Reading the interface of a minibinder against a PABS domain protein

The binder covers a patch where helices meet loops on a PABS domain-containing protein from Gammaproteobacteria. This surface presents neighbouring aromatic rings, several aspartates and stretches of exposed backbone.

Target sequence: MRLYGDGMVVHQSQTDEGVIEVVDTGDSRSMHFGTFPRQSSMRISMPHALELSYTQAMMGSLLLNPTPRRALVVGLGGGSVVKFLLHHFPDCQVDVIEYRQDVIDVAQSYFGVPTDNPNLNIQLGDGYLHVSRCFYDTDLSYDLLLVDAYDHNGMAASVGVQAFFDACAGIMTANGVLSINLWGSERANFNTTMQRINQSFDNRAMILPVENKGNVIALATNFDVSHAQLKQLRSKVDDWEMRYQVNLPKALQNLIRQNRNFISRLFA

Starting binder, 69 residues: MRRLPPAVQEIARKRRNKERLTERRLADFKALYEAGELTDKDLRVVKILLKSSPEDAALFDRIVGPGVL

The two are predicted to dock like this:
């Protein structure tokens, strides 16, 4: 297919939600919604590896909680962060909410998302409605909340509203971390979203830009993070980089640099 | 999986419907709090719900007590 250059289309399906194509190029398998940009990418020889740089940045959340025991993933895609969590944290319960059944089917059939792992629960549904139900009706709490909920028009409207971030803060444990993929190049929307996150998390949001990309990861916590605590992580991140094959030393450097203005305001 | 206590659910319902909290509903909440029957999540849910209603937050502090949330 000329749209994907020398890539081989190994799956194509069409539903009322749109087209899904799966394309192999060498050791790379990618998911597309009928356009050239990749929605997800997998290394065929190492399916749990995080290939897209924004997924590595999202796992910068490990700097703030290195031992998640229960995670909620909003937006499955090809399952990159799900497979990463199941591989490196085999005792972590991973709940996933995905809006499109065809995305779930393709992730399981072509991207190595397991169908028989007792620590993985995938539900079809709206991420906002699920998080809201957790907030209002149940005792569920999560150590890690990963939000990657983009559609063809950008971030899904339901996961950008104040009530969503309020519910996120309420369903996270005292040590919980929100990690959300945002589109930073649309500045007004990005600023509004950051204001909403900070309102819900008592001004405990931080940013982690994705190098050479328009994505910015927002990280938010129910606990305070001091500059001294971040600096102390310098002694650990080389071991974590080796273990997880994620450039956590660079993520830590960027986290300290990008959030220096808050700390310099305290130590004028 | 534990469901939220009825007193917490009632606060949530009123805030979802933009209804004012009453002293009676907050007294119900206070009784559970004093009995040790509320979890950290129960308190966190109420704290978040009250952020959008300063009047209800003030009433909560008066009836249940300051520093509870």
């Amino acid at each position: 297919m000329r749209l994907y250059g020398d890539g081989m289309v190994v799956h194509q399906s069409q539903t009322d939600e749109g087209v899904i194509e799966v394309v192999d190029t060498g050791d790379s398998r990618s998911m597309h919604f009928g356009t050239f940009p990749r929605q997800s990418s997998m290394r065929i020889s190492m399916p749990h590896a995080l290939e897209l740089s924004y997924t590595q940045a999202m796992m910068g959340s490990l700097l703030l909680n290195p031992t998640p025991r229960r995670a909620l993933v909003v937006g499955l895609g090809g399952g990159s962060v799900v497979k990463f969590l199941l591989h490196h944290f085999p005792d972590c319960q991973v709940d996933v909410i995905e809006y499109r059944q065809d995305v779930i089917d393709v992730a399981q059939s072509y991207f190595g998302v397991p169908t028989d792992n007792p620590n993985l629960n995938i539900q079809l549904g709206d991420g906002y409605l699920h998080v809201s139900r957790c907030f209002y009706d149940t005792d569920l709490s999560y150590d890690l909340l990963l939000v990657d909920a983009y559609d063809h028009n950008g971030m899904a409207a339901s996961v950008g509203v104040q009530a969503f971030f309020d519910a996120c803060a309420g369903i996270m444990t005292a040590n919980g971390v929100l990690s959300i993929n945002l589109w930073g190049s649309e500045r007004a929307n990005f600023n509004t979203t950051m204001q909403r996150i900070n309102q819900s998390f008592d001004n405990r949001a931080m940013i982690l830009p994705v190098e050479n990309k328009g994505n910015v990861i927002a990280l938010a916590t129910n606990f305070d993070v001091s500059h001294a605590q971040l600096k102390q992580l310098r002694s650990k991140v080389d071991d974590w980089e080796m273990r997880y094959q994620v450039n956590l030393p660079k993520a830590l450097q960027n986290l300290i640099r990008q959030n220096r203005n808050f700390i310099s305001r305290l130590f004028a | 999986m534990r469901r939220l206590p009825p007193a917490v659910q009632e606060i949530a319902r009123k805030r979802r419907n933009k209804e004012r909290l009453t002293e009676r509903r907050l007294a119900d909440f206070k009784a559970l709090y004093e009995a040790g029957e509320l979890t950290d999540k129960d308190l966190r849910v109420v704290k978040i719900l009250l952020k959008s209603s300063p009047e209800d937050a003030a009433l909560f502090d008066r009836i249940v007590g300051p520093g509870v949330l």

All structures and binding outcomes here are computational estimates, and none has been measured.

The binder's N-terminal loop runs beside target residues Y136 to L140, and its first helix touches target Y136. Its third helix lays V45, I48 and L49 against target F135, while K41, R44 and K51 on that helix hydrogen-bond to the target backbone. Each mutant is made from the template, meaning the best design so far, and compared with it.

The pair K41Q and I48T makes predicted binding weaker. In the template, binder K41 hydrogen-bonds to the backbone of target C134, T138 and L140, and I48 rests against target F135, D166 and A169. Glutamine lacks the charge and threonine offers less nonpolar surface. Either could matter, but the mutant cannot be placed reliably on the target.

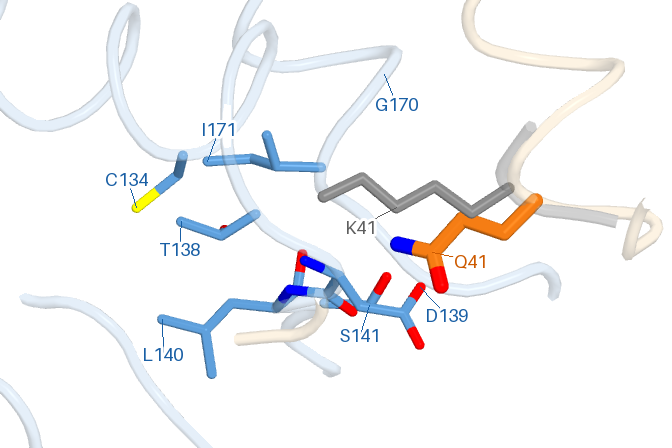
K41Q laid onto the template's pose near target C134, T138 and L140, with the old side chain gray, the new one orange and target residues blue. The close-ups each come from a single predicted structure, whose polar contacts are dashed; the text counts only contacts that most of the models share.

After I48Q and K51Y, the binder is expected to bind more loosely. Its bound position is uncertain, so the explanation rests on the old contacts. Glutamine puts a polar group beside target F135, and tyrosine cannot replace the salt bridge from binder K51 to target D202.

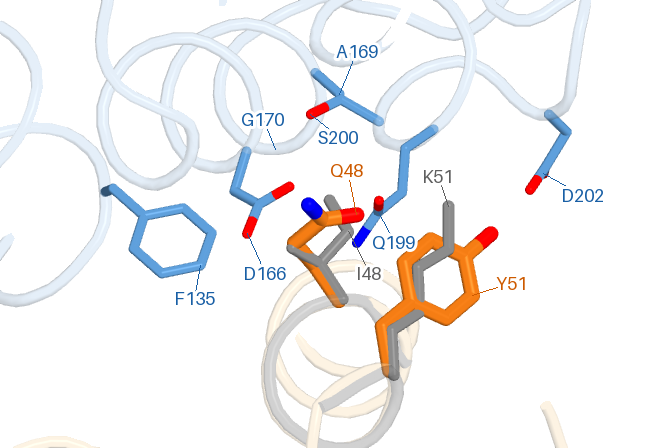
I48Q and K51Y laid onto the template's pose near target F135, A169 and D202.

Against the template, the mutant R3D, R16Q and I48M is computed to be about equivalent. Binder position 3 only grazes target D137 with either residue, and Q16 still lies against target Y136. M48 keeps the isoleucine's contacts and reaches target S200, while binder K51 loses its hydrogen bond to that residue's backbone. A flexible nonpolar side chain seems acceptable at 48, but the template stays.

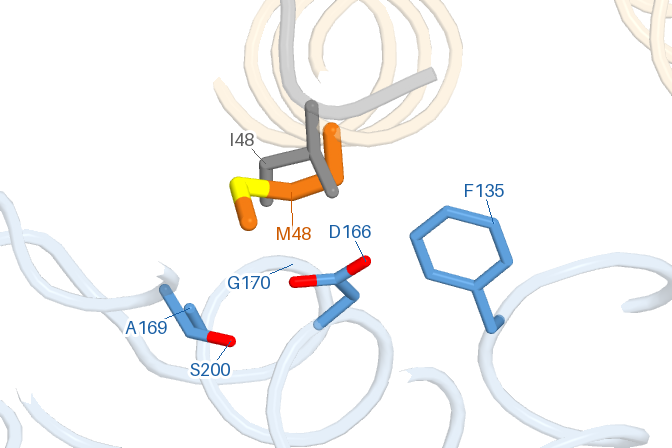
I48M among target F135, D166, A169 and S200.

With R2H and V45F, predicted binding weakens. Binder R2 pairs its backbone with target D139 and forms a salt bridge to it, which a mostly neutral histidine is unlikely to keep. Binder V45 already touches target F135, so a phenyl ring may crowd the site. No dependable model of the complex separates these possibilities.

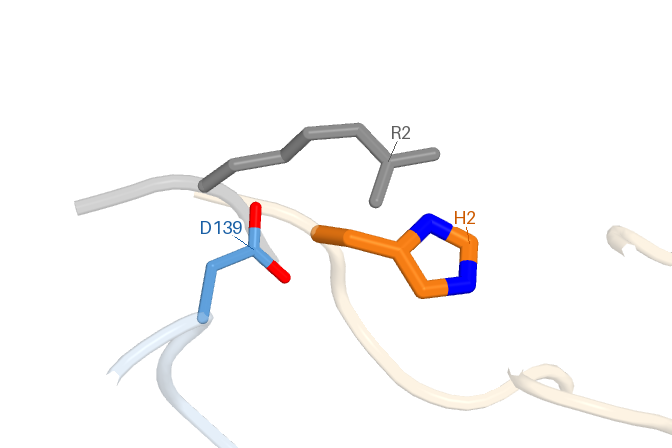
R2H beside target D139.

As a variant of the template, R2S with K41V is a weaker predicted binder. Two long, positive side chains near target D139 become short and neutral. The new contacts are unresolved, but serine cannot form a salt bridge, and a valine side chain cannot donate the lysine's hydrogen bonds.

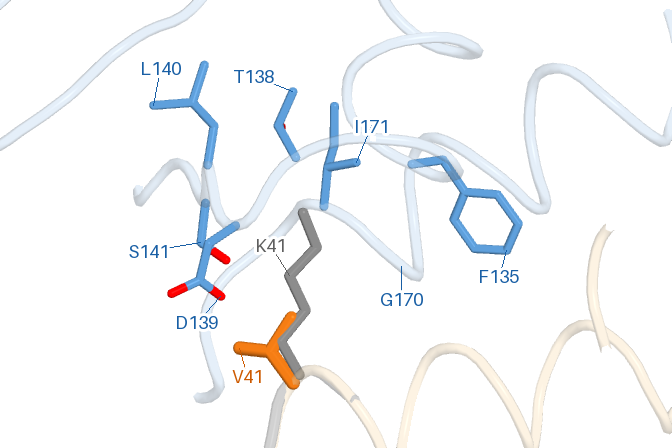
K41V laid onto the template's pose near target T138, D139 and L140.

Combining A12V and K41T makes modelled binding weaker. Valine adds bulk where the binder's first helix meets target Y136. Threonine can hydrogen-bond, but is probably too short to reach the backbone that K41 engages. With no clear bound arrangement, both explanations remain inferences.

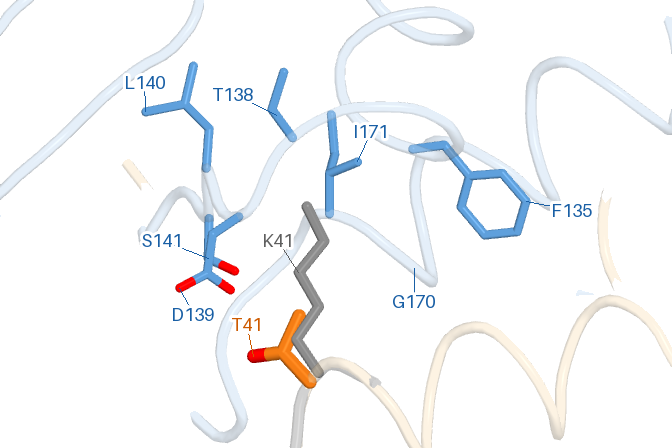
K41T laid onto the template's pose near target T138, L140 and S141.

After R2K and R16M, the binder is predicted to bind much as before. Lysine preserves the positive charge facing target D139, and methionine could lie along target Y136 as the arginine does. The mutant's placement is too uncertain to confirm either contact, and the starting design remains the template.

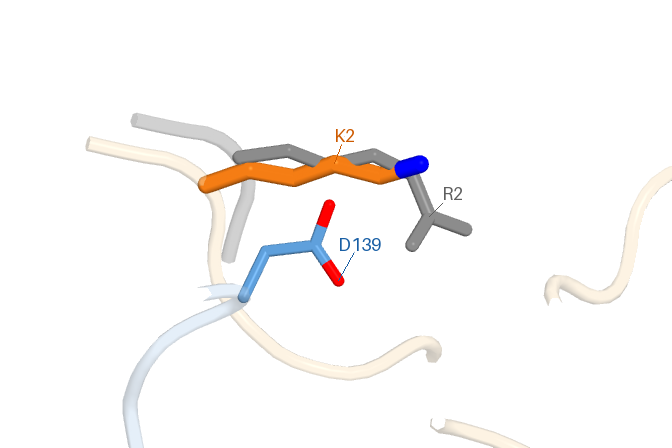
R2K beside target D139.

Relative to the template, M1Y with L4Y is computed to be better. Binder Y1 touches target T138 and L140, as the methionine does. Where binder L4 meets only target Y136 and T138, Y4 spreads along F135 to D139 and hydrogen-bonds to the backbone of F135 and T138. A ring with a polar tip appears to suit this spot, though neither mutation is tested alone.

Nearby, binder R16 gains a salt bridge to target D137, and A12 loses contact with target Y136. Binder K41 trades hydrogen bonds to target C134 and T138 for ones to D139 and S141. Both tyrosines enter the template.

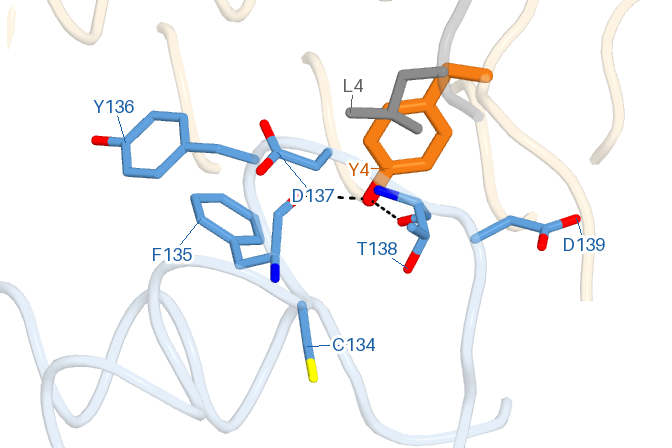
L4Y along target residues C134 to D139.

With Y4F and K51R, computed binding weakens. Phenylalanine keeps the ring at binder position 4 but lacks the hydroxyl for bonding to the target backbone. Arginine keeps the charge facing target D202, yet its broader tip may fit poorly by target Q199 and S200. No reliable structure shows which change matters.

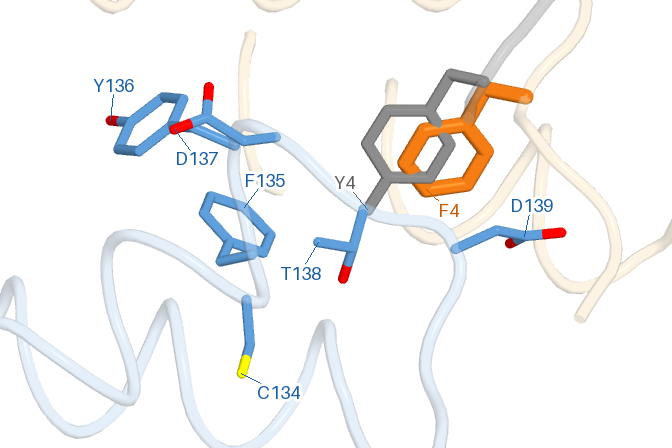
Y4F beside target F135, Y136 and T138.

The variant carrying L49A and K51R is predicted to be a far weaker binder. Binder L49 covers target F135 and Y136, and alanine would probably leave a gap over those rings. The complex is not modelled with confidence, however, and K51R may share responsibility, as in the previous mutant.

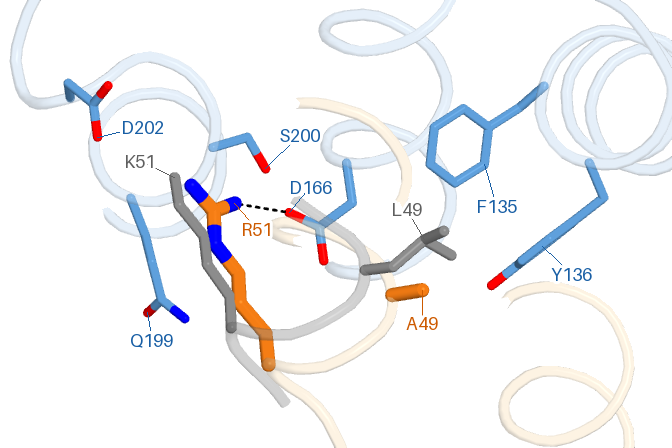
L49A and K51R near target F135, Y136, S200 and D202.

Together, R16A and R44K make predicted binding much weaker. Alanine removes the side chain that lies on target Y136 and pairs with D137. Lysine is shorter than binder R44 and may miss its hydrogen bond to the backbone of target M172. The new geometry is uncertain, so the loss cannot be divided between them.

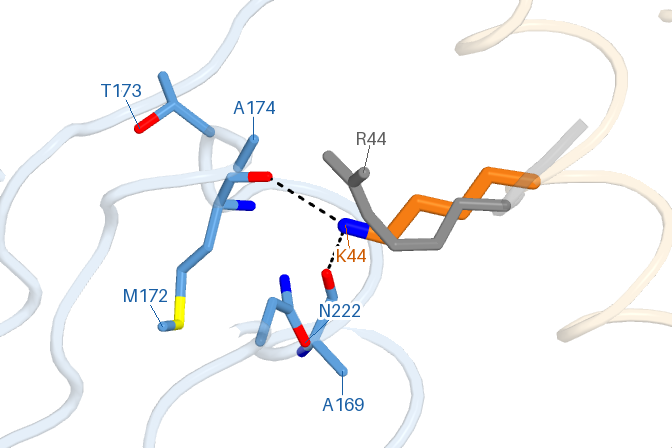
R44K near target A169, M172 and T173.

After R3M and K41R, the binder is expected to bind more tightly. Binder M3 settles against target D137, which R3 only brushes. Binder R41 retains the lysine's hydrogen bonds to target D139, S141 and G170, adds others to the backbone of C134, T138 and L140, and presses against D139 and I171. Binder Y4 also gains a backbone pairing with target D137. Either mutation may contribute, and both join the template.

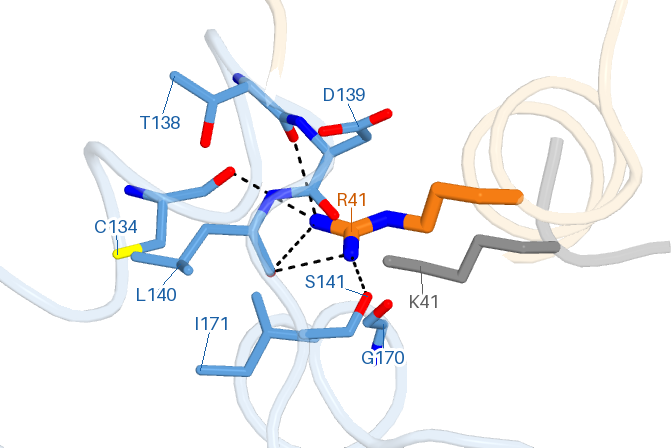
K41R among target C134, T138, L140, S141 and G170.

Set against this template, R41I with V45F is computed to be far worse. An isoleucine side chain can make none of the arginine's hydrogen bonds, and phenylalanine again may crowd target F135. No trustworthy pose emerges, but the result agrees with the earlier mutants that leave binder position 41 uncharged.

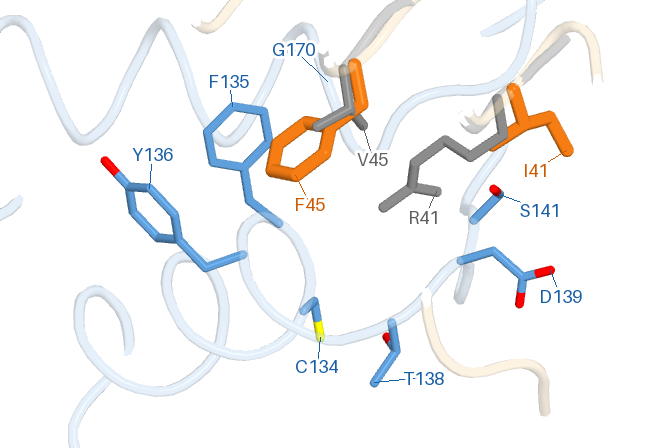
R41I and V45F laid onto the template's pose near target F135, T138 and G170.

With R25D, R41K and D42N, predicted binding improves greatly. The restored binder K41 hydrogen-bonds to the backbone of target C134, T138 and L140, a smaller network than the arginine's. Binder R44 and V45 gain contact with target G170, while Y1 loses its packing and R2 its salt bridge with target D139.

Binder positions 25, on the second helix, and 42, on the third, have no lasting contact with the target before or after. Removing the negative charge next to K41 might help, but the contacts do not explain so large a gain. All three mutations are carried forward.

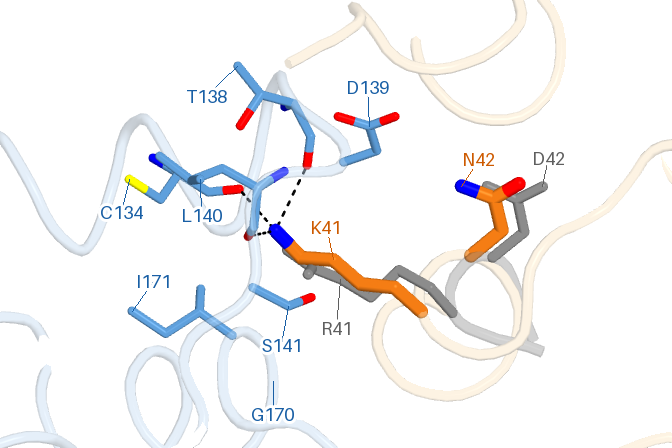
R41K and D42N, shown with target C134, T138, L140 and I171.

As a variant of the new template, Y4H with R16F is a much weaker predicted binder. Binder H4 keeps the tyrosine's hydrogen bonds but no longer lies against target F135, Y136 or D139. Binder F16 still meets target Y136. This suggests that the larger ring's coverage matters at position 4, although losing the charge at 16 may also contribute.

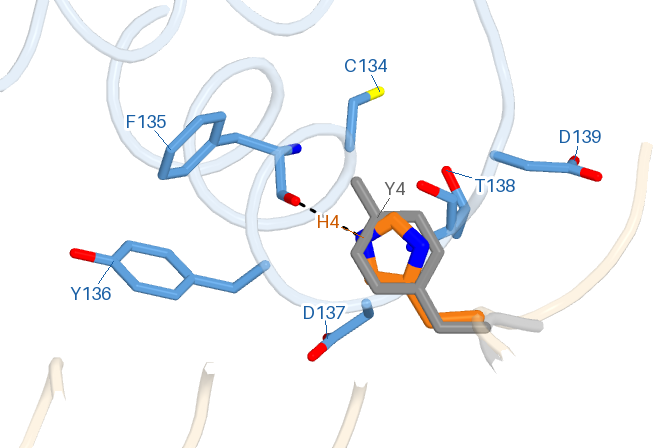
Y4H along target residues C134 to D139.

After Y4L and I48R, the binder is expected to bind far more loosely. Binder L4 loses the hydrogen bonds to target F135 and T138 and covers less surface. R48 gains a salt bridge to target D166 and hydrogen bonds to the backbone of D166 and S200, but binder R44 and V45 no longer pack against target G170. The new polar contacts apparently do not make up for these losses, and the template stays.

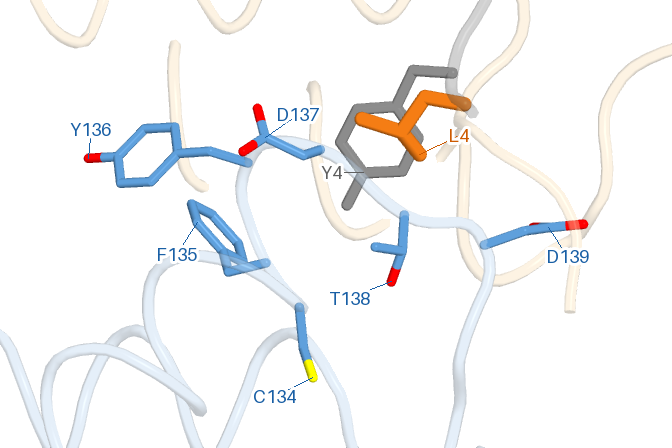
Y4L beside target F135, Y136, D137 and T138.

The best design overall carries M1Y, R3M, L4Y, R25D and D42N, and is predicted to bind far better than the start.

Final sequence: YRMYPPAVQEIARKRRNKERLTERDLADFKALYEAGELTDKNLRVVKILLKSSPEDAALFDRIVGPGVL

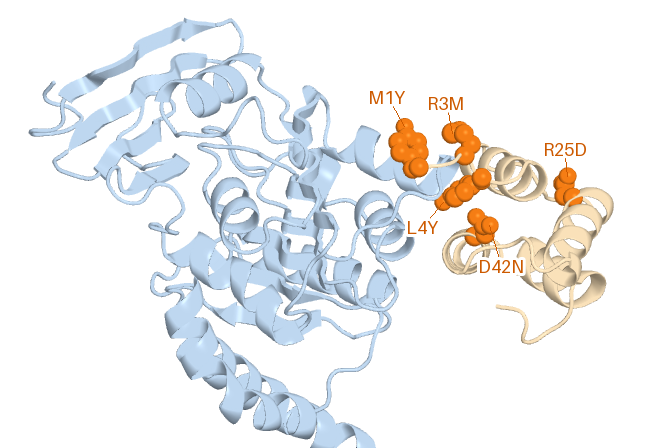
The final complex, with the target pale blue, the binder pale orange and the side chains that differ from the start as orange spheres.

For this target, the predictions favor a binder that hydrogen-bonds to exposed backbone while covering target F135 and Y136. Tyrosine at binder position 4 does both. Position 41 calls for a long, positive donor, lysine or arginine, and nonpolar V45, I48 and L49 cover the rings, with methionine apparently tolerated at 48.

Around this core, the favored design keeps R44 against the backbone of target G170 and M172, K51 opposite target D202, and A12 and R16 on target Y136. Binder Y1, R2 and M3 follow target D137 to L140, while D25 and N42 are supported only as part of a combination. The predictions argue against short or neutral residues at 41, loss of the ring's breadth or hydroxyl at 4, bulk at 45, polar residues at 48, truncation at 49 and substitutions at 44 or 51. Each of these warnings comes from mutants with more than one change.